# Designing an antibody against a coiled-coil protein

Target, a coiled coil domain-containing protein from Pseudomonadota: MNDNTNASSNGNRNEFIDRMKERLDDLDEKIEELKQKGDKLEGEAKKEYENRLHDLREKRREAKRKLDDVQSASEEKWQQFKDEAEHAWNALGNSFNYFKSHFK

Starting antibody Fv: VH: EVQLVESGGGLVQPGGSLRLSCATSGFEFGYYAMSWVRQPPGKALEWLGFIRNESRDFTTEYSASVKGRFSISRDNSQSILYLQMNTLRAEDSATYYCARGIHSKKAMDYWGQGTSVTVSS VL: DIVMTQSPSSLAVSAGEKVTMSCKSSQSLFYSYKKRNALAWYQQKPGQSPKLLIYWASDRYSGVPDRFTGSGSGTDFTLTINGVQAEDLAVYYCKQGLSLYTFGGGTKLELK

The two are predicted to dock like this:
Amino acid sequence: MNDNTNASSNGNRNEFIDRMKERLDDLDEKIEELKQKGDKLEGEAKKEYENRLHDLREKRREAKRKLDDVQSASEEKWQQFKDEAEHAWNALGNSFNYFKSHFK
Amino acid sequence: EVQLVESGGGLVQPGGSLRLSCATSGFEFGYYAMSWVRQPPGKALEWLGFIRNESRDFTTEYSASVKGRFSISRDNSQSILYLQMNTLRAEDSATYYCARGIHSKKAMDYWGQGTSVTVSS
Amino acid sequence: DIVMTQSPSSLAVSAGEKVTMSCKSSQSLFYSYKKRNALAWYQQKPGQSPKLLIYWASDRYSGVPDRFTGSGSGTDFTLTINGVQAEDLAVYYCKQGLSLYTFGGGTKLELK
Repeated sequence: MNDNTNASSNGNRNEFIDRMKERLDDLDEKIEELKQKGDKLEGEAKKEYENRLHDLREKRREAKRKLDDVQSASEEKWQQFKDEAEHAWNALGNSFNYFKSHFK
Repeated sequence: EVQLVESGGGLVQPGGSLRLSCATSGFEFGYYAMSWVRQPPGKALEWLGFIRNESRDFTTEYSASVKGRFSISRDNSQSILYLQMNTLRAEDSATYYCARGIHSKKAMDYWGQGTSVTVSS
Repeated sequence: DIVMTQSPSSLAVSAGEKVTMSCKSSQSLFYSYKKRNALAWYQQKPGQSPKLLIYWASDRYSGVPDRFTGSGSGTDFTLTINGVQAEDLAVYYCKQGLSLYTFGGGTKLELK
């Protein structure tokens, strides 16, 4: 059975973007859960927790900007920007996991 | 604590306009989609539309019943959601709720208490 | 457009009884990305705003008592209340979340 004749023949970029937006939505909700935990801390520990959470949110914004590059890229360059966005996502994921392990 | 508070309801004539506000607090507003839902007296809930979160570039979608007449917007710096209602009709009379969408659940987890809109001459 | 049909429109039961109510969609609510059905249940007590009870067809939202159980898949879904209490008097709405949002017409629960 061949491809659906009604489907766009070049949907790979849009599919990648949609998948990454789902991942960002999931991460944003997890970051909010971390904020709720940090609200129970006091004093210097709370301040450090909040500063590190801010840094994590900044890395999240950077990952979004890389995804915007994929969306606006030329047909020739979008695969390169896809690789950069995947790299930024992996680095963000590692930072999120490090944050969780450090601040149980 | 997550809070959503609607305001701006009232009495308006058919063909008129009204803008509703939903002040939010206690969460990172830009990370969440926000919905408007209405309920005519004694009747079922009706979803009207939503405005998506930052990762989805704050795009909007509307139900067929209000598309073209209603407009949803958000002020992310003030954490306020808006509903602009134009060309109002008697059937638009309802309690209007704002609700926070949570993508991981495909659901609306926090709701305001509602604001009443009455469209009559 | 996904149509959501709830039945019955109302029912009356005695406290302590088991209640089931039905929600049917015009097309499957299976969301392949999450491998779950995008179906939620909401409770609206008289004079109050709706509250989320169940999401992903069967997952209880935080603070929802065990007596509330969601089940079903595809196009057929059920909310069960095992041992109805007086505070459960409400209208119950299902809502699909697969393609935008659509509420069902509601099921009103009354106590005899």

The site is helical and highly charged. Acidic target residues, including E15, D18, E22, D25, D26, D28, E29 and E32, lie alongside basic ones such as K21, R57, R60 and K64. Antibody residues are marked VH or VL and numbered sequentially along each chain. All structures and binding effects here are computed, not measured. Each step modifies the best design so far and is compared with it.

## Step 1

Problem: VH R56 in CDR-H2 packs against target K21 and forms salt bridges with E22 and D25. What does R56E do?

Solution: The modelled interaction gets much weaker, and no reliable pose emerges. Glutamate probably turns two attractions into repulsions. R56 stays.

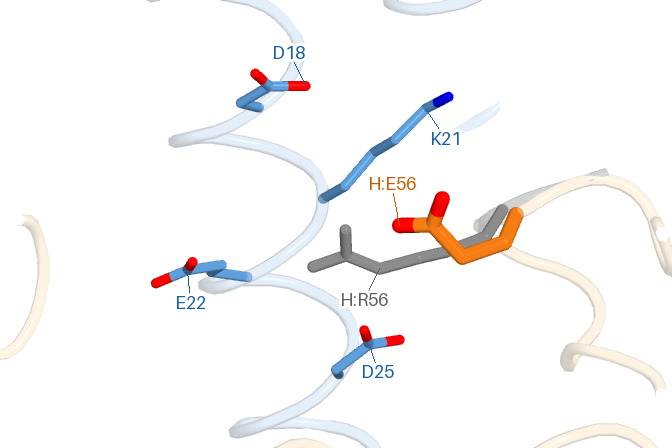
VH R56E near target D18, K21, E22 and D25, with the old side chain gray, the new one orange and target residues blue. The close-ups each come from a single predicted structure, whose polar contacts are dashed; the discussion ignores those that don't recur across predictions.

## Step 2

Problem: VL Y31 in CDR-L1 rests on target E22 and hydrogen-bonds to it. How does Y31F fare?

Solution: It weakens the modelled interaction and is dropped. Phenylalanine only grazes E22, suggesting that the tyrosine hydroxyl secures this contact.

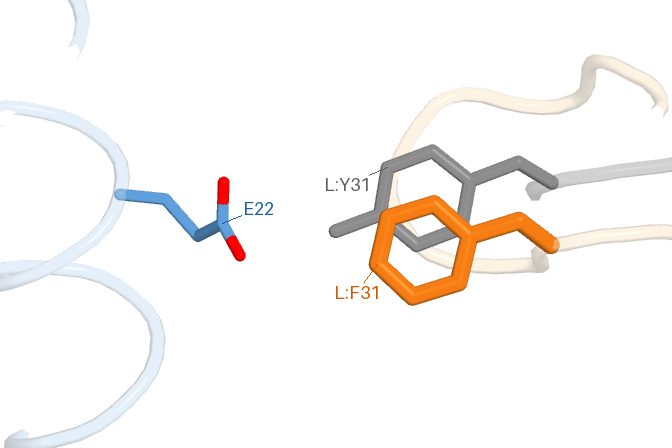
VL Y31F beside target E22.

## Step 3

Problem: VH Y32 in CDR-H1 brushes target E29 and E32, while VH R56 pairs with E22 and D25. What follows from Y32N with R56F?

Solution: The modelled interaction gets weaker, so neither is kept. Asparagine just reaches target E32, and phenylalanine packs on K21 and D25 without salt bridges. Losing those bridges may outweigh the contacts gained elsewhere, though the substitutions are not separated.

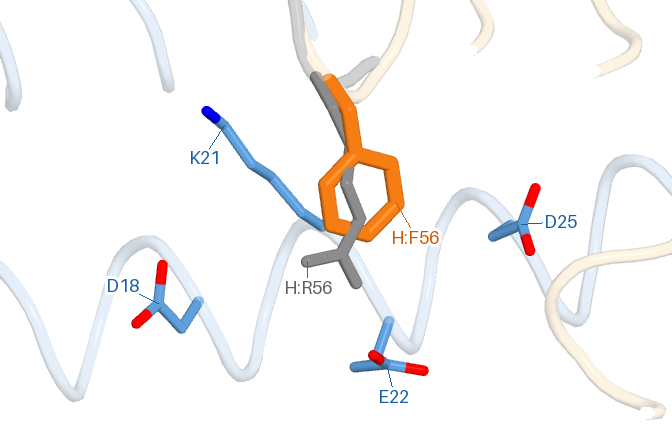
VH R56F near target D18, K21, E22 and D25.

## Step 4

Problem: VH Y31 in CDR-H1 lies against target D28, and VH R56 bridges E22 and D25. What happens with Y31K and R56K?

Solution: A much weaker modelled interaction rules out the pair. No dependable pose results. Lysine preserves the charge at VH 56 but lacks arginine's broad hydrogen-bonding group; losing the ring at VH 31 could equally be responsible.

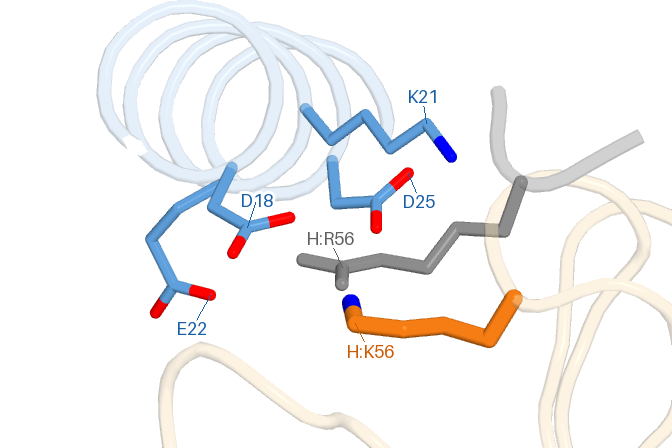
VH R56K near target D18, K21, E22 and D25.

## Step 5

Problem: VH G26 in CDR-H1 skims target E32 and Q36. VH S104 in CDR-H3 hydrogen-bonds to E29 through both backbone and side chain. What do G26T and S104R do?

Solution: Together they weaken the modelled interaction and are discarded. The pose is uncertain, but either larger side chain might disturb a closely fitting loop.

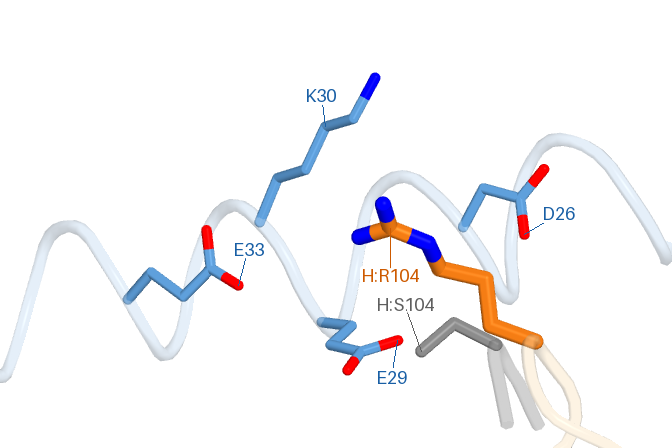
VH S104R near target D26, E29, K30 and E33.

## Step 6

Problem: VH Y31 packs on target D28, while VH S55 in CDR-H2 touches L24 and hydrogen-bonds to D25. How do Y31F and S55K compare?

Solution: The modelled interaction comes out weaker, and both are set aside. Phenylalanine keeps the D28 contact. Lysine forms salt bridges with target D25 and D28 but approaches positive R60, and VH D57 loses its bridge to target K21. These costs may exceed the gains.

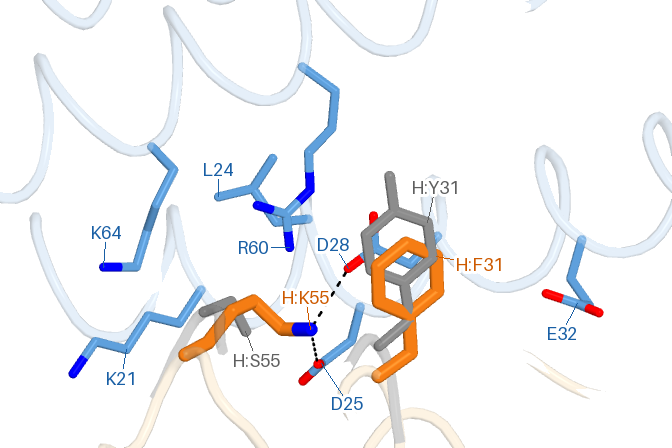
VH S55K and Y31F amid target K21, L24, D25, D28, E32, R60 and K64.

## Step 7

Problem: VH E54 in CDR-H2 forms a salt bridge with target R60. What is the effect of E54T?

Solution: The modelled interaction weakens, with no trustworthy pose. Neutral threonine cannot replace the charge pair, which is the likely cost. E54 remains.

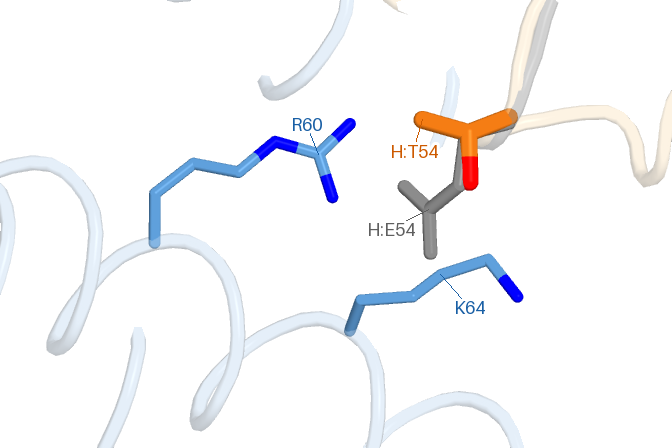
VH E54T near target R60 and K64.

## Step 8

Problem: What does E54A do at the same VH position, where glutamate pairs with target R60?

Solution: Alanine makes the modelled interaction much weaker and is rejected. The pose is again unreliable. Both results point to a need for negative charge here, though contacts cannot explain why alanine fares worse than threonine.

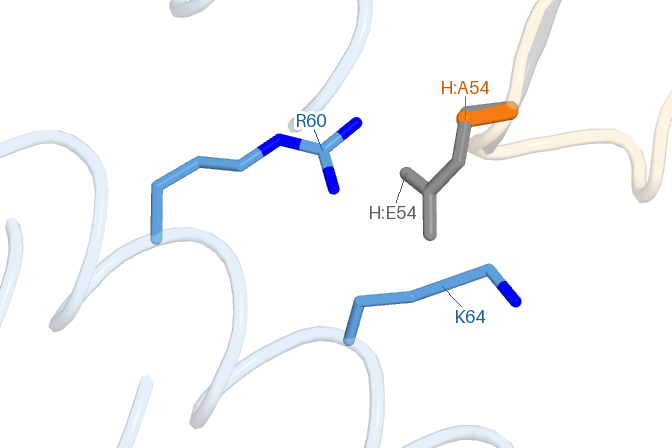
VH E54A laid onto the earlier design's pose, near target R60 and K64.

## Step 9

Problem: VH N53 in CDR-H2 hydrogen-bonds to target D25, and VL Y33 in CDR-L1 packs against R19 and E22. What comes of VH N53R with VL Y33L?

Solution: The modelled interaction is far weaker, so neither carries forward. No clear pose is found. Arginine may be too long for its position, or leucine may suit its charged surroundings poorly.

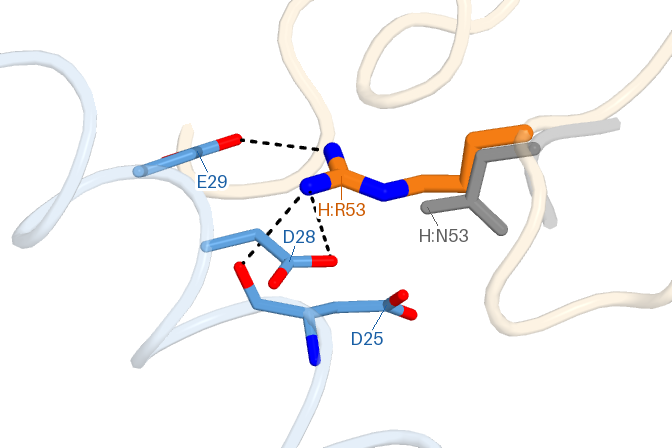
VH N53R near target D25, D28 and E29.

## Step 10

Problem: VH H103 in CDR-H3 packs on target E22 and D25, hydrogen-bonds to E22, and binds E29 through its backbone. What does H103I change?

Solution: The modelled interaction is about the same, and histidine stays. Isoleucine retains only the D25 packing, so histidine's other contacts seem to add little net benefit.

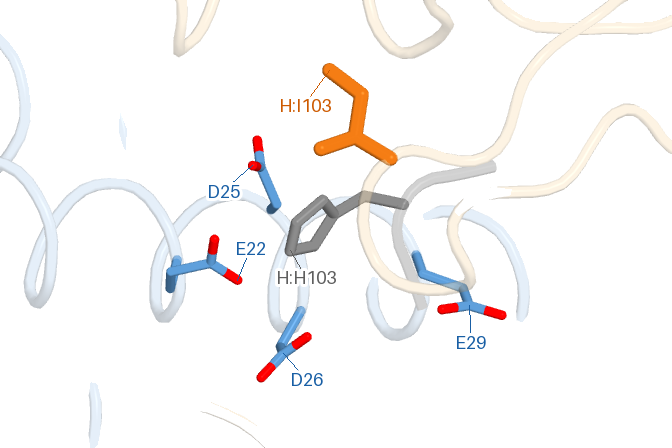
VH H103I near target E22, D25, D26 and E29.

## Step 11

Problem: VH D57 in CDR-H2 pairs with target K21 and K64, although negative D68 is close. VL K34 in CDR-L1 pairs with target D26. How do VH D57S and VL K34Y fare?

Solution: They leave the modelled interaction much weaker and are dropped. The pose is uncertain. Both remove a charge used in salt bridges, a plausible cause, but their shares are unknown.

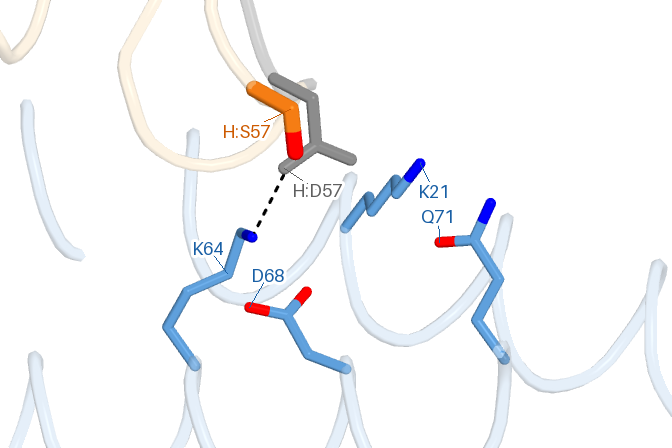
VH D57S near target K21, K64, D68 and Q71.

## Step 12

Problem: VH E28 in CDR-H1 lightly contacts target E32 and R57, and VH Y31 packs on D28. What happens with E28R and Y31K?

Solution: The modelled interaction gets much weaker, without a reliable pose, and the pair is discarded. Added positive charge may be repelled by target R57 and R60. Y31K also appears in step 4, making it a suspect, though it is never tested alone.

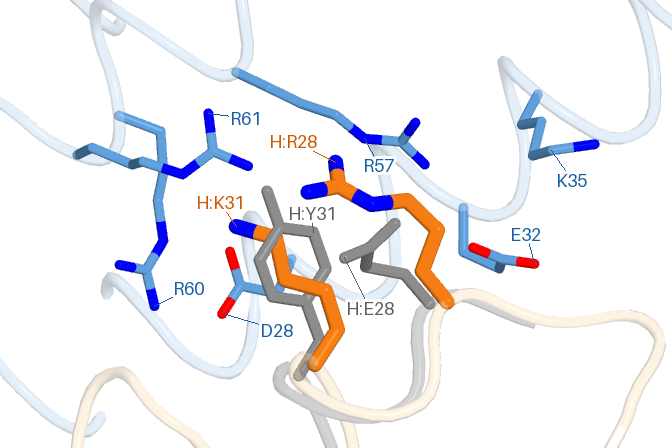
VH Y31K and E28R laid onto the earlier design's pose, near target D28, E32, K35, R57, R60 and R61.

## Step 13

Problem: VL K34 makes a salt bridge with target D26. What does K34R do?

Solution: The modelled interaction gets stronger, and K34R joins the best design so far. Arginine keeps D26 and also pairs with target E22. Its broad guanidinium group can span two carboxylates, which probably explains the gain.

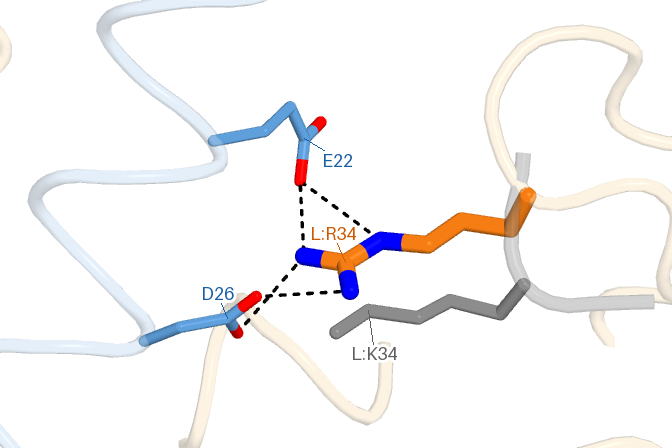
VL K34R beside target E22 and D26.

## Step 14

Problem: VH S55 packs on target L24 and hydrogen-bonds to D25. How does S55H compare?

Solution: A weaker modelled interaction keeps serine in place. Histidine adds contacts with target K21, R60 and K64, yet VH D57 loses its bridge to K21, as in step 6. A larger side chain here seems to disrupt that nearby pairing.

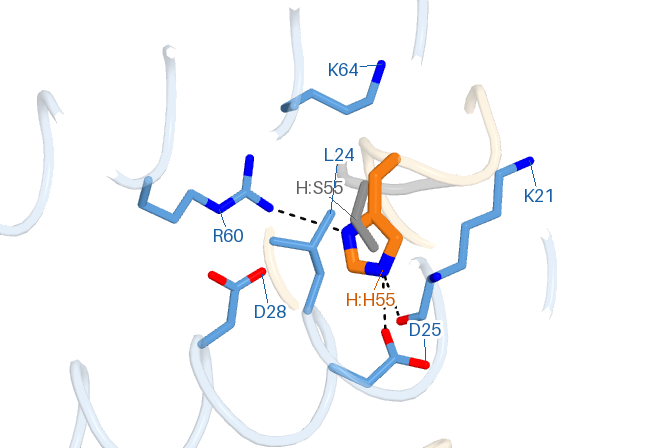
VH S55H amid target K21, L24, D25, D28, R60 and K64.

## Step 15

Problem: VH Y32 now packs on target E32. VL Y33 lies against R19 and E22 and hydrogen-bonds to the R19 backbone. What follows from VH Y32M with VL Y33R?

Solution: The modelled interaction becomes much stronger, and both are kept. Methionine packs on target E29, while arginine forms salt bridges with E15, D18 and E22. VH R56 trades target E22 for D18. Engaging this acidic cluster is the likeliest benefit, although neither substitution is tested alone.

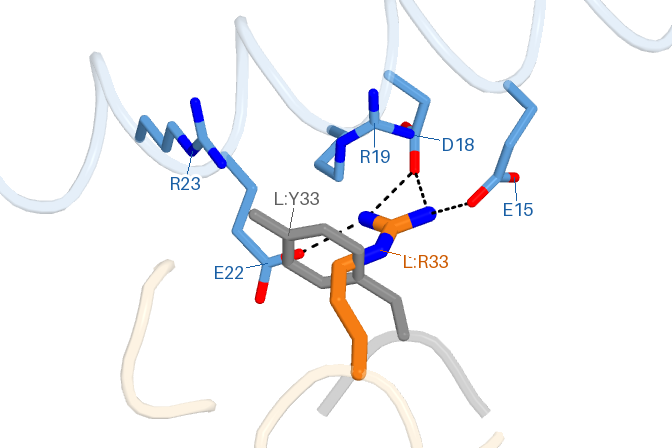
VL Y33R near target E15, D18, R19, E22 and R23.

## Step 16

Problem: VH E28 now packs on target K35, pairs with R57 and makes a backbone hydrogen bond to E32. VH I102 in CDR-H3 packs on target E29. What do E28Y and I102T do?

Solution: The pair strengthens the modelled interaction and is retained. Tyrosine keeps the backbone bond and packs against target K35 and R57, while threonine hydrogen-bonds to E29. VH Y31 and G26 gain hydrogen bonds to target R57 and Q36, respectively. These gains apparently outweigh the lost salt bridges from VH E28 to R57 and VH K105 to E29, but the credit cannot be divided.

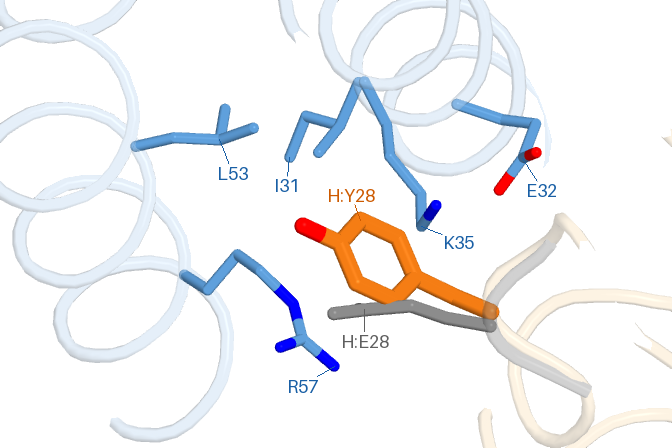
VH E28Y near target I31, E32, K35, L53 and R57.

## The resulting design

The best design overall carries VH E28Y, Y32M and I102T with VL Y33R and K34R. Its modelled interaction is much stronger than the starting design's, and its interface is predicted with confidence.

Final sequence: VH: EVQLVESGGGLVQPGGSLRLSCATSGFYFGYMAMSWVRQPPGKALEWLGFIRNESRDFTTEYSASVKGRFSISRDNSQSILYLQMNTLRAEDSATYYCARGTHSKKAMDYWGQGTSVTVSS VL: DIVMTQSPSSLAVSAGEKVTMSCKSSQSLFYSRRKRNALAWYQQKPGQSPKLLIYWASDRYSGVPDRFTGSGSGTDFTLTINGVQAEDLAVYYCKQGLSLYTFGGGTKLELK

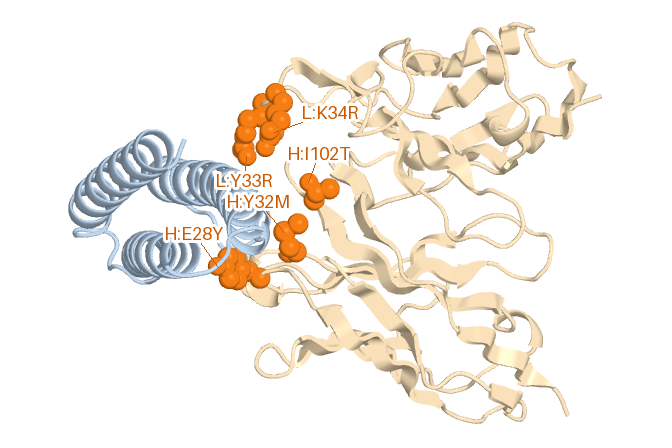
The final complex, with the target pale blue, the antibody pale orange and side chains that differ from the start as orange spheres.

## What this target wants

The predictions favor charge matched to each local patch. Arginines at VL 33, VL 34 and VH 56 cover the acidic target residues E15, D18, E22, D25 and D26. Acidic side chains at VH 54 and 57 meet target R60, K21 and K64.

They also favor hydrogen-bonding side chains: tyrosine at VL 31 for target E22, small polar residues at VH 53 and 55 for D25, and threonine and serine at VH 102 and 104 for E29. Tyrosines at VH 28 and 31 pack against the target's long basic side chains, and methionine at VH 32 against E29. Several of these preferences rest on paired substitutions and are less certain. VH 103 tolerates isoleucine.

The models argue against reversing the charge at VH 56, neutralizing VH 54 or removing the VL Y31 hydroxyl and, more tentatively, against lysine at VH 31. Bulk at VH 55 is also disfavored, even though it adds contacts.